Engineer: The target is a bacterial cytoplasmic protein: MSQHWFEVKSNEGIVEVMLGWDTPLQWYHMCIDFSIHSSEDPLYTNLAEPDPYSVTLEYLQSVLERFEITDIEIKPGTTGLYEELLKDKQLNR

The starting antibody Fv, numbered sequentially along each of its heavy (HC) and light (LC) chains, is: VH: QVQLVQSGAEVKKPGASVKVSCKASGYTFLYYGMHWVRQAPGQGLEWMGYILPVVSVAKYNEKFKGKATMTSDTSASTAYMELSSLRSDDTAVYYCARDFMLLGMFPYWGQGTTVTVSS VL: DIVMTQSPSTLSASVGDRVTITCKASQSVDKRRAWYQQKPGKAPKLLISDFLGYKSGVPSRFSGSGSGTEFTLTISSLQPDDFATYFCQQFYSDPYTFGQGTKLEIK

The two are predicted to dock like this:
Amino acid sequence: MSQHWFEVKSNEGIVEVMLGWDTPLQWYHMCIDFSIHSSEDPLYTNLAEPDPYSVTLEYLQSVLERFEITDIEIKPGTTGLYEELLKDKQLNR
Amino acid sequence: QVQLVQSGAEVKKPGASVKVSCKASGYTFLYYGMHWVRQAPGQGLEWMGYILPVVSVAKYNEKFKGKATMTSDTSASTAYMELSSLRSDDTAVYYCARDFMLLGMFPYWGQGTTVTVSS
Amino acid sequence: DIVMTQSPSTLSASVGDRVTITCKASQSVDKRRAWYQQKPGKAPKLLISDFLGYKSGVPSRFSGSGSGTEFTLTISSLQPDDFATYFCQQFYSDPYTFGQGTKLEIK
Repeated sequence: MSQHWFEVKSNEGIVEVMLGWDTPLQWYHMCIDFSIHSSEDPLYTNLAEPDPYSVTLEYLQSVLERFEITDIEIKPGTTGLYEELLKDKQLNR
Repeated sequence: QVQLVQSGAEVKKPGASVKVSCKASGYTFLYYGMHWVRQAPGQGLEWMGYILPVVSVAKYNEKFKGKATMTSDTSASTAYMELSSLRSDDTAVYYCARDFMLLGMFPYWGQGTTVTVSS
Repeated sequence: DIVMTQSPSTLSASVGDRVTITCKASQSVDKRRAWYQQKPGKAPKLLISDFLGYKSGVPSRFSGSGSGTEFTLTISSLQPDDFATYFCQQFYSDPYTFGQGTKLEIK
């Protein structure tokens, strides 16, 4: 499973974002949470989506925008993250 | 408060099977992976794999494929691991452990289940 | 598999001593590494990870440092409660692997 980690500003304060390709499950994974010292559920997890298999990189970008996270961009030709995540899926890594 | 409570100790003969349970509370069971880690007597820790309850899909350390079967029952917030064709070298303490954000980092552990395989 | 090698395997020390336990990884694990404490008959307890600067409510005398291939757990002034077995772990790639353990005993 690939894992790209960021500590970024959001409309909920400073958050941790993890996203990547999940090899056993064959979907993109994203989680947004405060800190690992909290026992509460995350602010966002793709595991709460009605159909996690239908989640696209474009949808995940829209989730980042919902949280007003601008330091991460999942867009073609910007930071390279979009291309890395596509490569992760293509190589099943 | 996250809590993982495992089933009690088991004594089995070679060739038998055993199913260990891990009942979770204090969090949304579907949002996390449940991992299994073994510790043979006087030895270190070995990661065995995990189950992801939301889709009931398991991933195994290659070493334990065919030995271990990991499942879950979401309605009971319980993960299970079954060990088949037990041998004496399967004698160990088996822990369930909840991950953090699907990382292989384990902030929460069950109390452990001792499985003893003897003739 | 990434092999995690701890040293020493056994360490005898007195209350108040400074101790250092070292873990070497067979390849870089970046900061995706952790230290666990285990007392007899108990589950391991996550102490520290260099990832996200995690500390599980541990006293300030516990610290971690190092590189992606060699890293340490340091206890600056040993207390009676610190006598236990310590494991390093990598979660950089599966299978996730642990060091063989370091038993910290009272001298």

Analyst: However plausible they look, the structures and binding effects here are all predictions, not measurements.

Engineer: Does the LC Arg32Asn mutant bind less well than the starting design?

Analyst: No, it is predicted to bind better, and it becomes the current lead. In CDR-L1, arginine and asparagine both hydrogen-bond to target Gln3, but the shorter side chain may give up less freedom to do so. Elsewhere, HC Lys59 gains a hydrogen bond to the backbone of target Pro24, while HC Val54 leaves target Trp27 and HC Met101 leaves target Asp33.

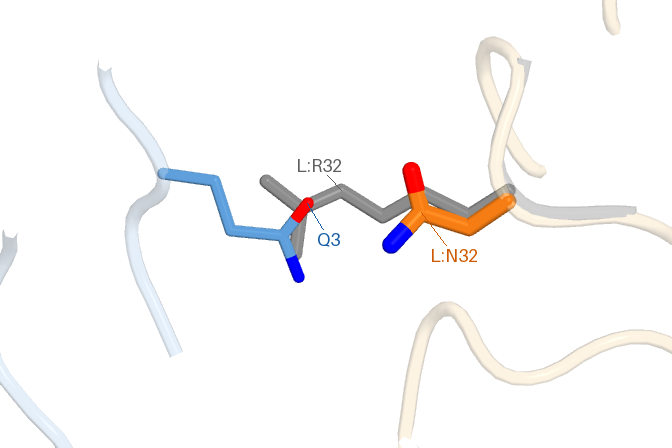
LC Arg32Asn beside target Gln3 (blue), with the old side chain (gray) overlaid on the pose of the new one (orange). Only one of the repeated predictions is pictured each time, with dashes for its possible hydrogen bonds; some don't hold up in repeat predictions, and the text doesn't count them.

Engineer: Can you tell me whether HC Tyr31Thr damages the interface?

Analyst: Yes, predicted binding suffers, so tyrosine stays. This CDR-H1 ring lies against target Asp41, Thr45 and Ala48. Threonine keeps the latter pair and adds target Leu47 but loses Asp41, which suggests it is too small to cover the same surface.

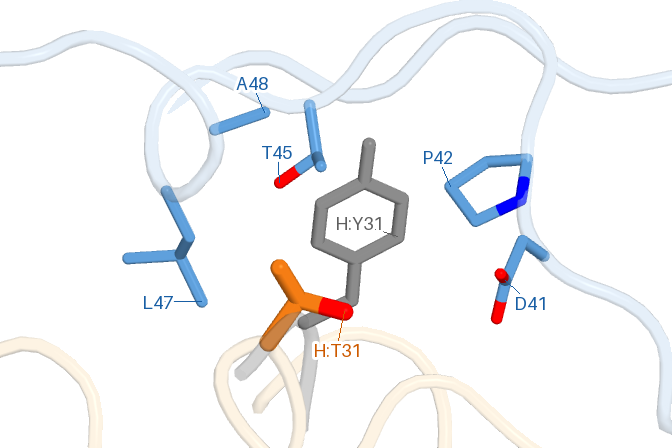
HC Tyr31Thr with target Asp41, Thr45, Leu47 and Ala48.

Engineer: Frankly, is HC Thr28Asn bad news for binding?

Analyst: Yes, binding is expected to weaken, and the swap is dropped. In CDR-H1, HC Thr28 hydrogen-bonds to target Asp41 through its backbone and its side chain. Asparagine keeps only the backbone bond, so the short hydroxyl probably meets that carboxylate better than an amide can.

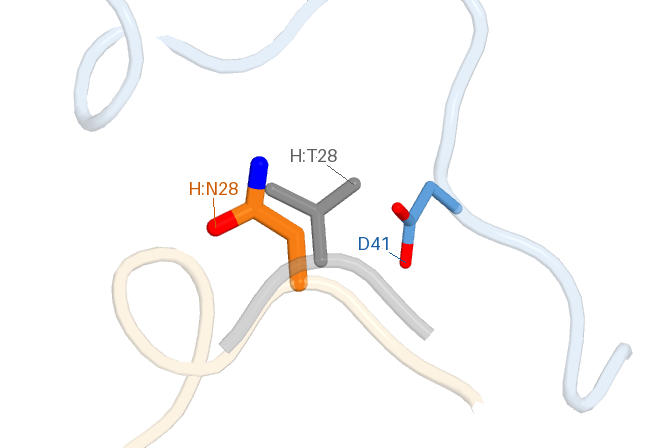
HC Thr28Asn with target Asp41.

Engineer: How does HC Leu103Phe compare with the current lead?

Analyst: It probably matches it in predicted binding, and leucine stays. This CDR-H3 leucine touches target Gln3 and Met18, whereas phenylalanine touches target Met1, Met18 and His29. Other binder residues gain contacts with target Gln3, Ile36 and His37, but HC Met101 and LC Phe51 come away from target Trp5. The gains and losses may cancel.

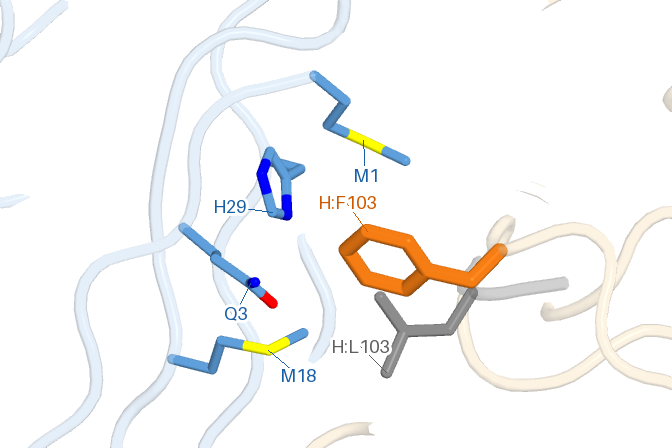
HC Leu103Phe with target Met1, Gln3, Met18 and His29.

Engineer: Does the HC Tyr31His mutant bind less well than the current lead?

Analyst: Yes, less well in the model, so it is set aside. Histidine holds on to target Thr45 and Ala48 but loses Asp41, and HC Lys59 stops resting against target Pro24. Being aromatic is apparently not enough when the ring is smaller and more polar.

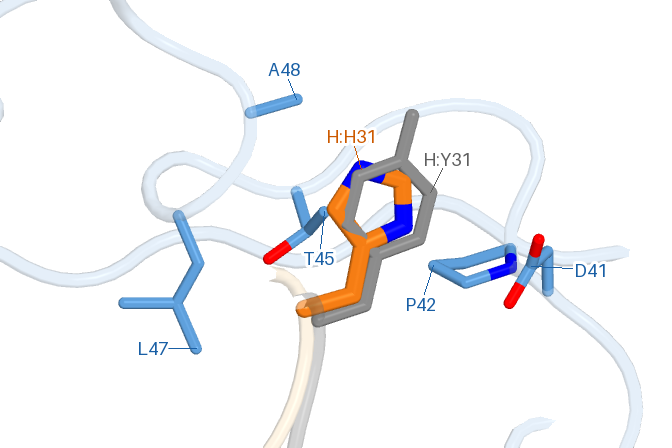
HC Tyr31His with target Asp41, Thr45 and Ala48.

Engineer: Would HC Tyr50Met damage the interface?

Analyst: No, predicted binding likely holds, and the lead is unchanged. This CDR-H2 tyrosine only grazes target Pro24 and Leu25, and methionine makes no lasting contact, so the position seems to contribute little. Elsewhere, contacts form with target Ser35 and His37 while others disappear, including the HC Lys59 hydrogen bond.

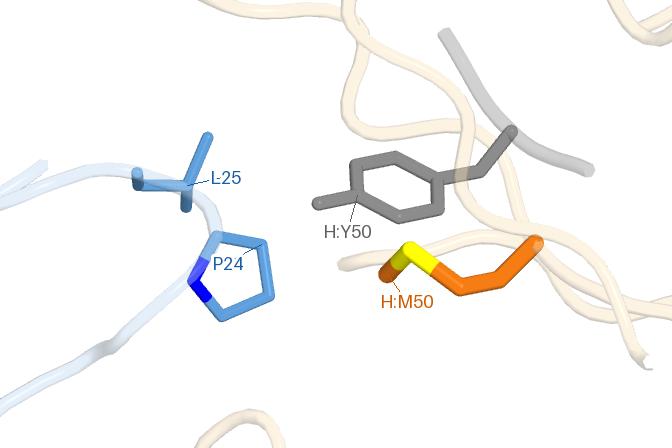
HC Tyr50Met with target Pro24 and Leu25.

Engineer: Is HC Leu52Phe bad news for binding?

Analyst: Yes, computed binding suffers badly, so leucine stays. From CDR-H2, it nestles against a hydrophobic patch formed by target Leu25, Trp27 and Leu47. The mutant cannot be placed reliably on the target, so its contacts are unknown. A bulky, rigid ring may not fit there, though that is only an inference.

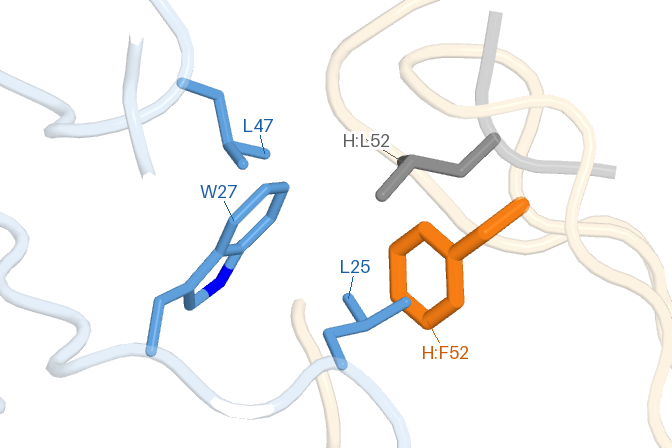
HC Leu52Phe with target Leu25, Trp27 and Leu47.

Engineer: Evaluate LC Tyr54Ser against the current lead.

Analyst: The prediction puts them about level, and the swap is not kept. The CDR-L2 tyrosine leans on target Ile36 and His37, while serine has no persistent partner, and LC Leu52 also loses target Trp5. That packing appears to be dispensable.

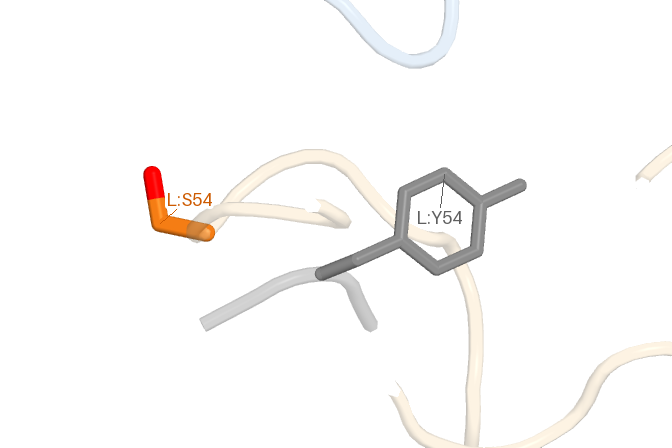
LC Tyr54Ser, with the old binder overlaid on the new pose and no target residue near enough to draw.

Engineer: Does the HC Leu30Thr mutant bind less well than the current lead?

Analyst: No, it is predicted to bind better, making LC Arg32Asn/HC Leu30Thr the current lead. Either residue at this CDR-H1 position merely brushes target Leu47. LC Phe51 picks up target Gln3, while HC Met101 loses target Trp5 and HC Tyr108 loses target Ser39. These contacts don't explain the gain, though a small polar residue may suit the rim of the interface.

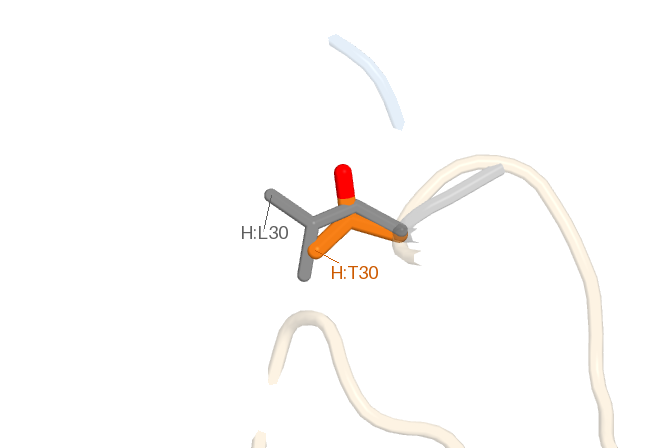
HC Leu30Thr, with no target residue near enough to draw.

Engineer: Can you tell me whether HC Phe100Ile harms the interface?

Analyst: No, modelled binding likely holds, and the lead stays as it is. The CDR-H3 phenylalanine has no consistent contact, whereas isoleucine reaches target Ile36. So does LC Tyr54, and HC Met101 regains target Trp5, yet the added hydrophobic contact brings no clear benefit.

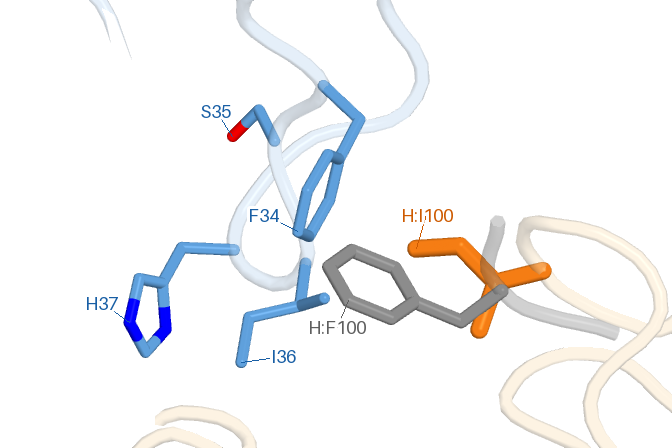
HC Phe100Ile with target Phe34, Ser35, Ile36 and His37.

Engineer: Plainly put, is HC Tyr31Gln bad news?

Analyst: Yes, predicted binding falls sharply, and the swap is dropped. Glutamine reaches target Asp41 and Thr45 but misses Ala48, and the HC Lys59 hydrogen bond goes too. New contacts elsewhere with target Leu25 and Glu16 don't compensate. Reaching Asp41 is evidently insufficient, and tyrosine's broad, flat face probably matters.

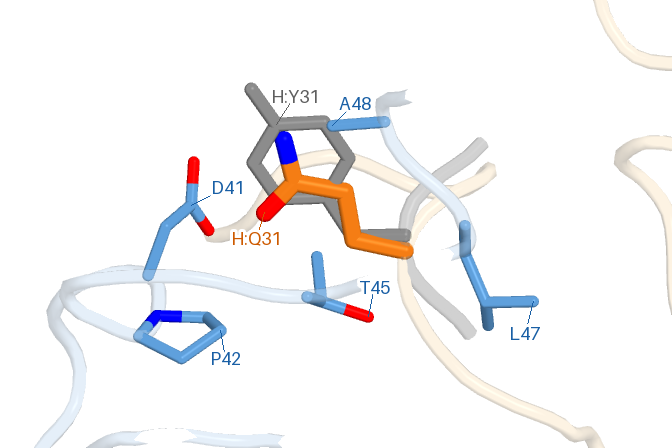
HC Tyr31Gln with target Asp41, Thr45 and Ala48.

Engineer: How does HC Phe100Leu measure up to the current lead?

Analyst: It is expected to bind about equally, so phenylalanine remains. Leucine gains the contact with target Ile36 that phenylalanine lacks, and LC Tyr54 joins it there. As with isoleucine, the position seems tolerant of different hydrophobic shapes.

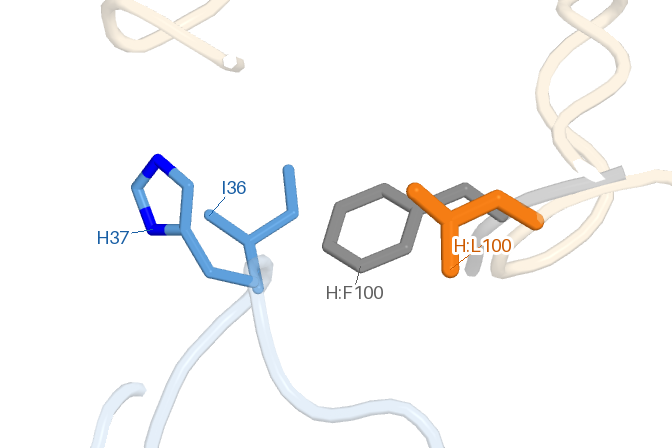
HC Phe100Leu with target Ile36 and His37.

Engineer: Does the HC Tyr31Val mutant bind less well than the current lead?

Analyst: Yes, far less well by prediction, so tyrosine is retained. Like threonine, valine touches target Thr45, Leu47 and Ala48 and gives up Asp41. Threonine, histidine, glutamine and valine each cover only part of tyrosine's footprint, which suggests the value lies in spanning target Asp41 and Ala48 at once.

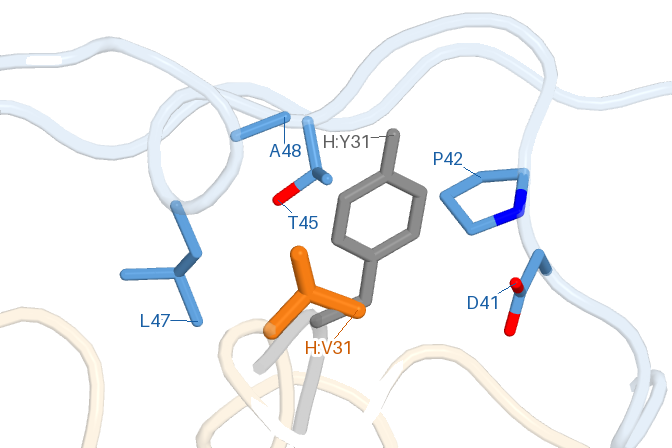
HC Tyr31Val with target Asp41, Thr45, Leu47 and Ala48.

Engineer: Would HC Tyr32Val damage the interface?

Analyst: Yes, computed binding likely suffers, and the lead stands. This CDR-H1 tyrosine hydrogen-bonds to target Asp41. Valine's side chain has no donor and only skims target Leu47. HC Val2 and HC Tyr108 settle against target Ser39, but that apparently cannot replace the bond.

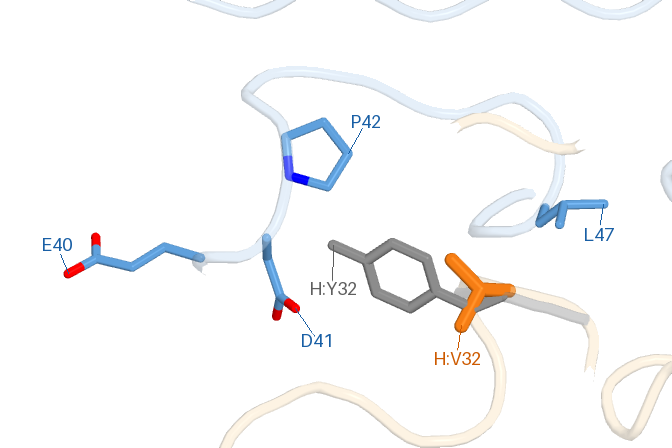
HC Tyr32Val with target Glu40, Asp41, Pro42 and Leu47.

Engineer: Is HC Leu52Asn bad news for binding?

Analyst: Yes, binding is predicted to drop, so the swap is not kept. Asparagine retains target Leu25 but loses Trp27 and Leu47, and HC Val55 parts from target Tyr53. Since asparagine is close to leucine in size, its polarity is the likely mismatch with this oily patch.

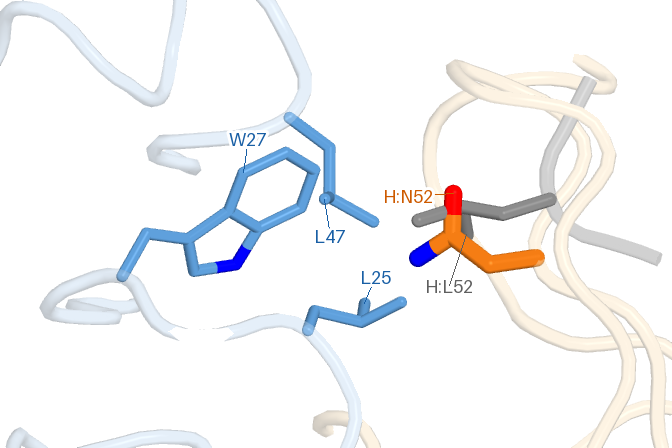
HC Leu52Asn with target Leu25, Trp27 and Leu47.

Engineer: Evaluate HC Val54Asp against the current lead.

Analyst: It probably underperforms in predicted binding, and valine stays. Both residues touch target Leu47 from CDR-H2, so the contacts alone don't explain the loss. A carboxylate may pay for shedding water beside a hydrophobic side chain, and nearby target Glu49 could repel it.

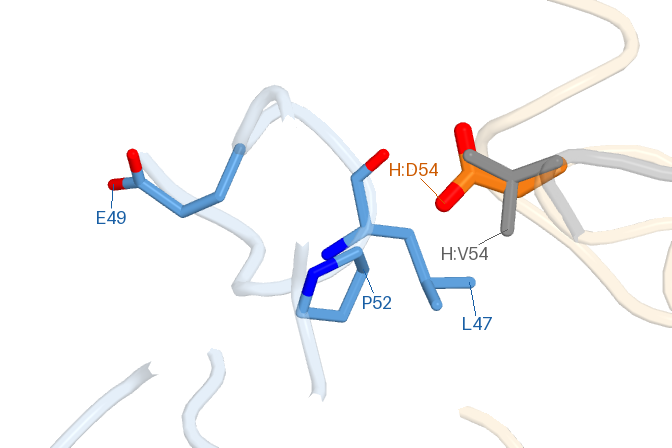
HC Val54Asp with target Leu47, Glu49 and Pro52.

Engineer: Does the HC Leu52Asp mutant bind less well than the current lead?

Analyst: Yes, much less well in the model, and it is set aside. Aspartate keeps only target Leu25, losing Trp27 and Leu47. Despite some new contacts elsewhere, HC Val55 loses target Tyr53, HC Met101 loses target Met18, and the HC Lys59 hydrogen bond breaks. Burying a charge here probably costs more than burying asparagine's neutral amide.

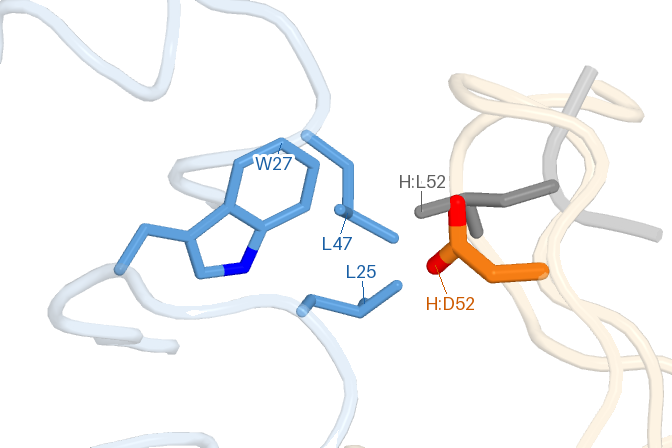
HC Leu52Asp with target Leu25, Trp27 and Leu47.

Engineer: Can you tell me whether LC Phe51Val damages the interface?

Analyst: No, it likely benefits predicted binding, and it joins the current lead. In CDR-L2, phenylalanine rests on target Gln3 and Met18, whereas valine sits against target Trp5. HC Met101 also regains Trp5, and HC Phe100 and LC Leu52 meet target Ile36. The smaller side chain may let the neighbouring loops seat more snugly.

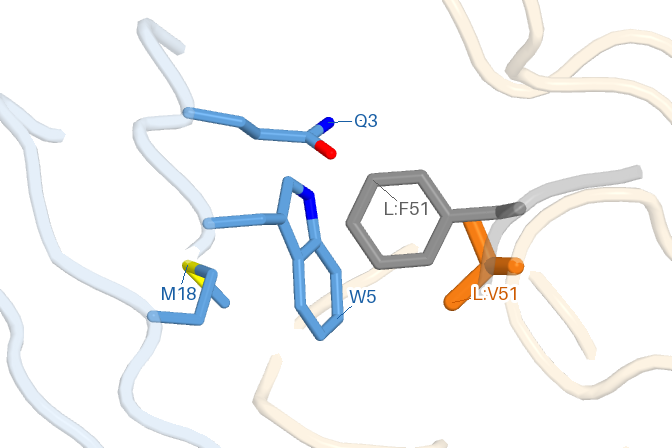
LC Phe51Val with target Gln3, Trp5 and Met18.

Engineer: Which design ranks highest overall?

Analyst: LC Arg32Asn/HC Leu30Thr/LC Phe51Val, which is predicted to bind far better than the start and has a confidently modelled interface. Its sequence is: VH: QVQLVQSGAEVKKPGASVKVSCKASGYTFTYYGMHWVRQAPGQGLEWMGYILPVVSVAKYNEKFKGKATMTSDTSASTAYMELSSLRSDDTAVYYCARDFMLLGMFPYWGQGTTVTVSS VL: DIVMTQSPSTLSASVGDRVTITCKASQSVDKNRAWYQQKPGKAPKLLISDVLGYKSGVPSRFSGSGSGTEFTLTISSLQPDDFATYFCQQFYSDPYTFGQGTKLEIK

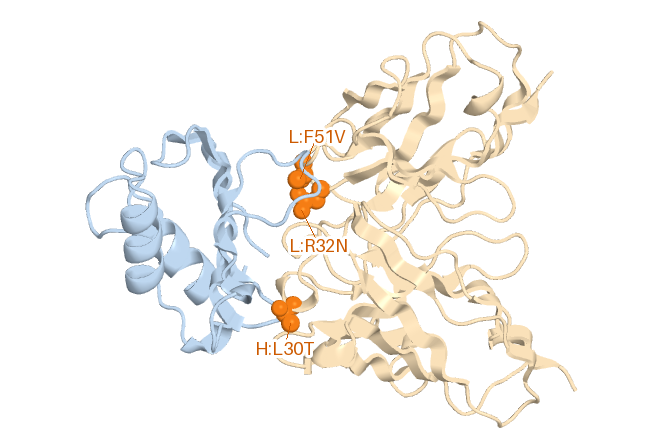
The whole final complex, with the target pale blue, the binder pale orange and the side chains that differ from the start as orange spheres.

Engineer: What does this target want from a binder?

Analyst: The predictions favor hydrogen-bond donors around target Asp41, supplied by HC Thr28 and HC Tyr32, and a broad ring at HC Tyr31 stretching from there to target Thr45 and Ala48. The patch of target Leu25, Trp27 and Leu47 prefers a medium aliphatic residue, HC Leu52, with nonpolar HC Val54 alongside. HC Val55 extends that packing, and HC Met101 and HC Leu103 cover target Trp5 and Met18, although no mutant shows these to be essential.

Compact side chains are favored at LC Asn32, which bonds to target Gln3, at LC Val51 against target Trp5, and at HC Thr30 on the rim. HC positions 50, 100 and 103 and LC position 54 tolerate the swaps tried. For predicted binding, avoid shrinking the tyrosines at HC 31 and 32, losing the hydroxyl at HC 28, putting an aromatic or polar residue at HC 52, or placing a negative charge at HC 52 or 54.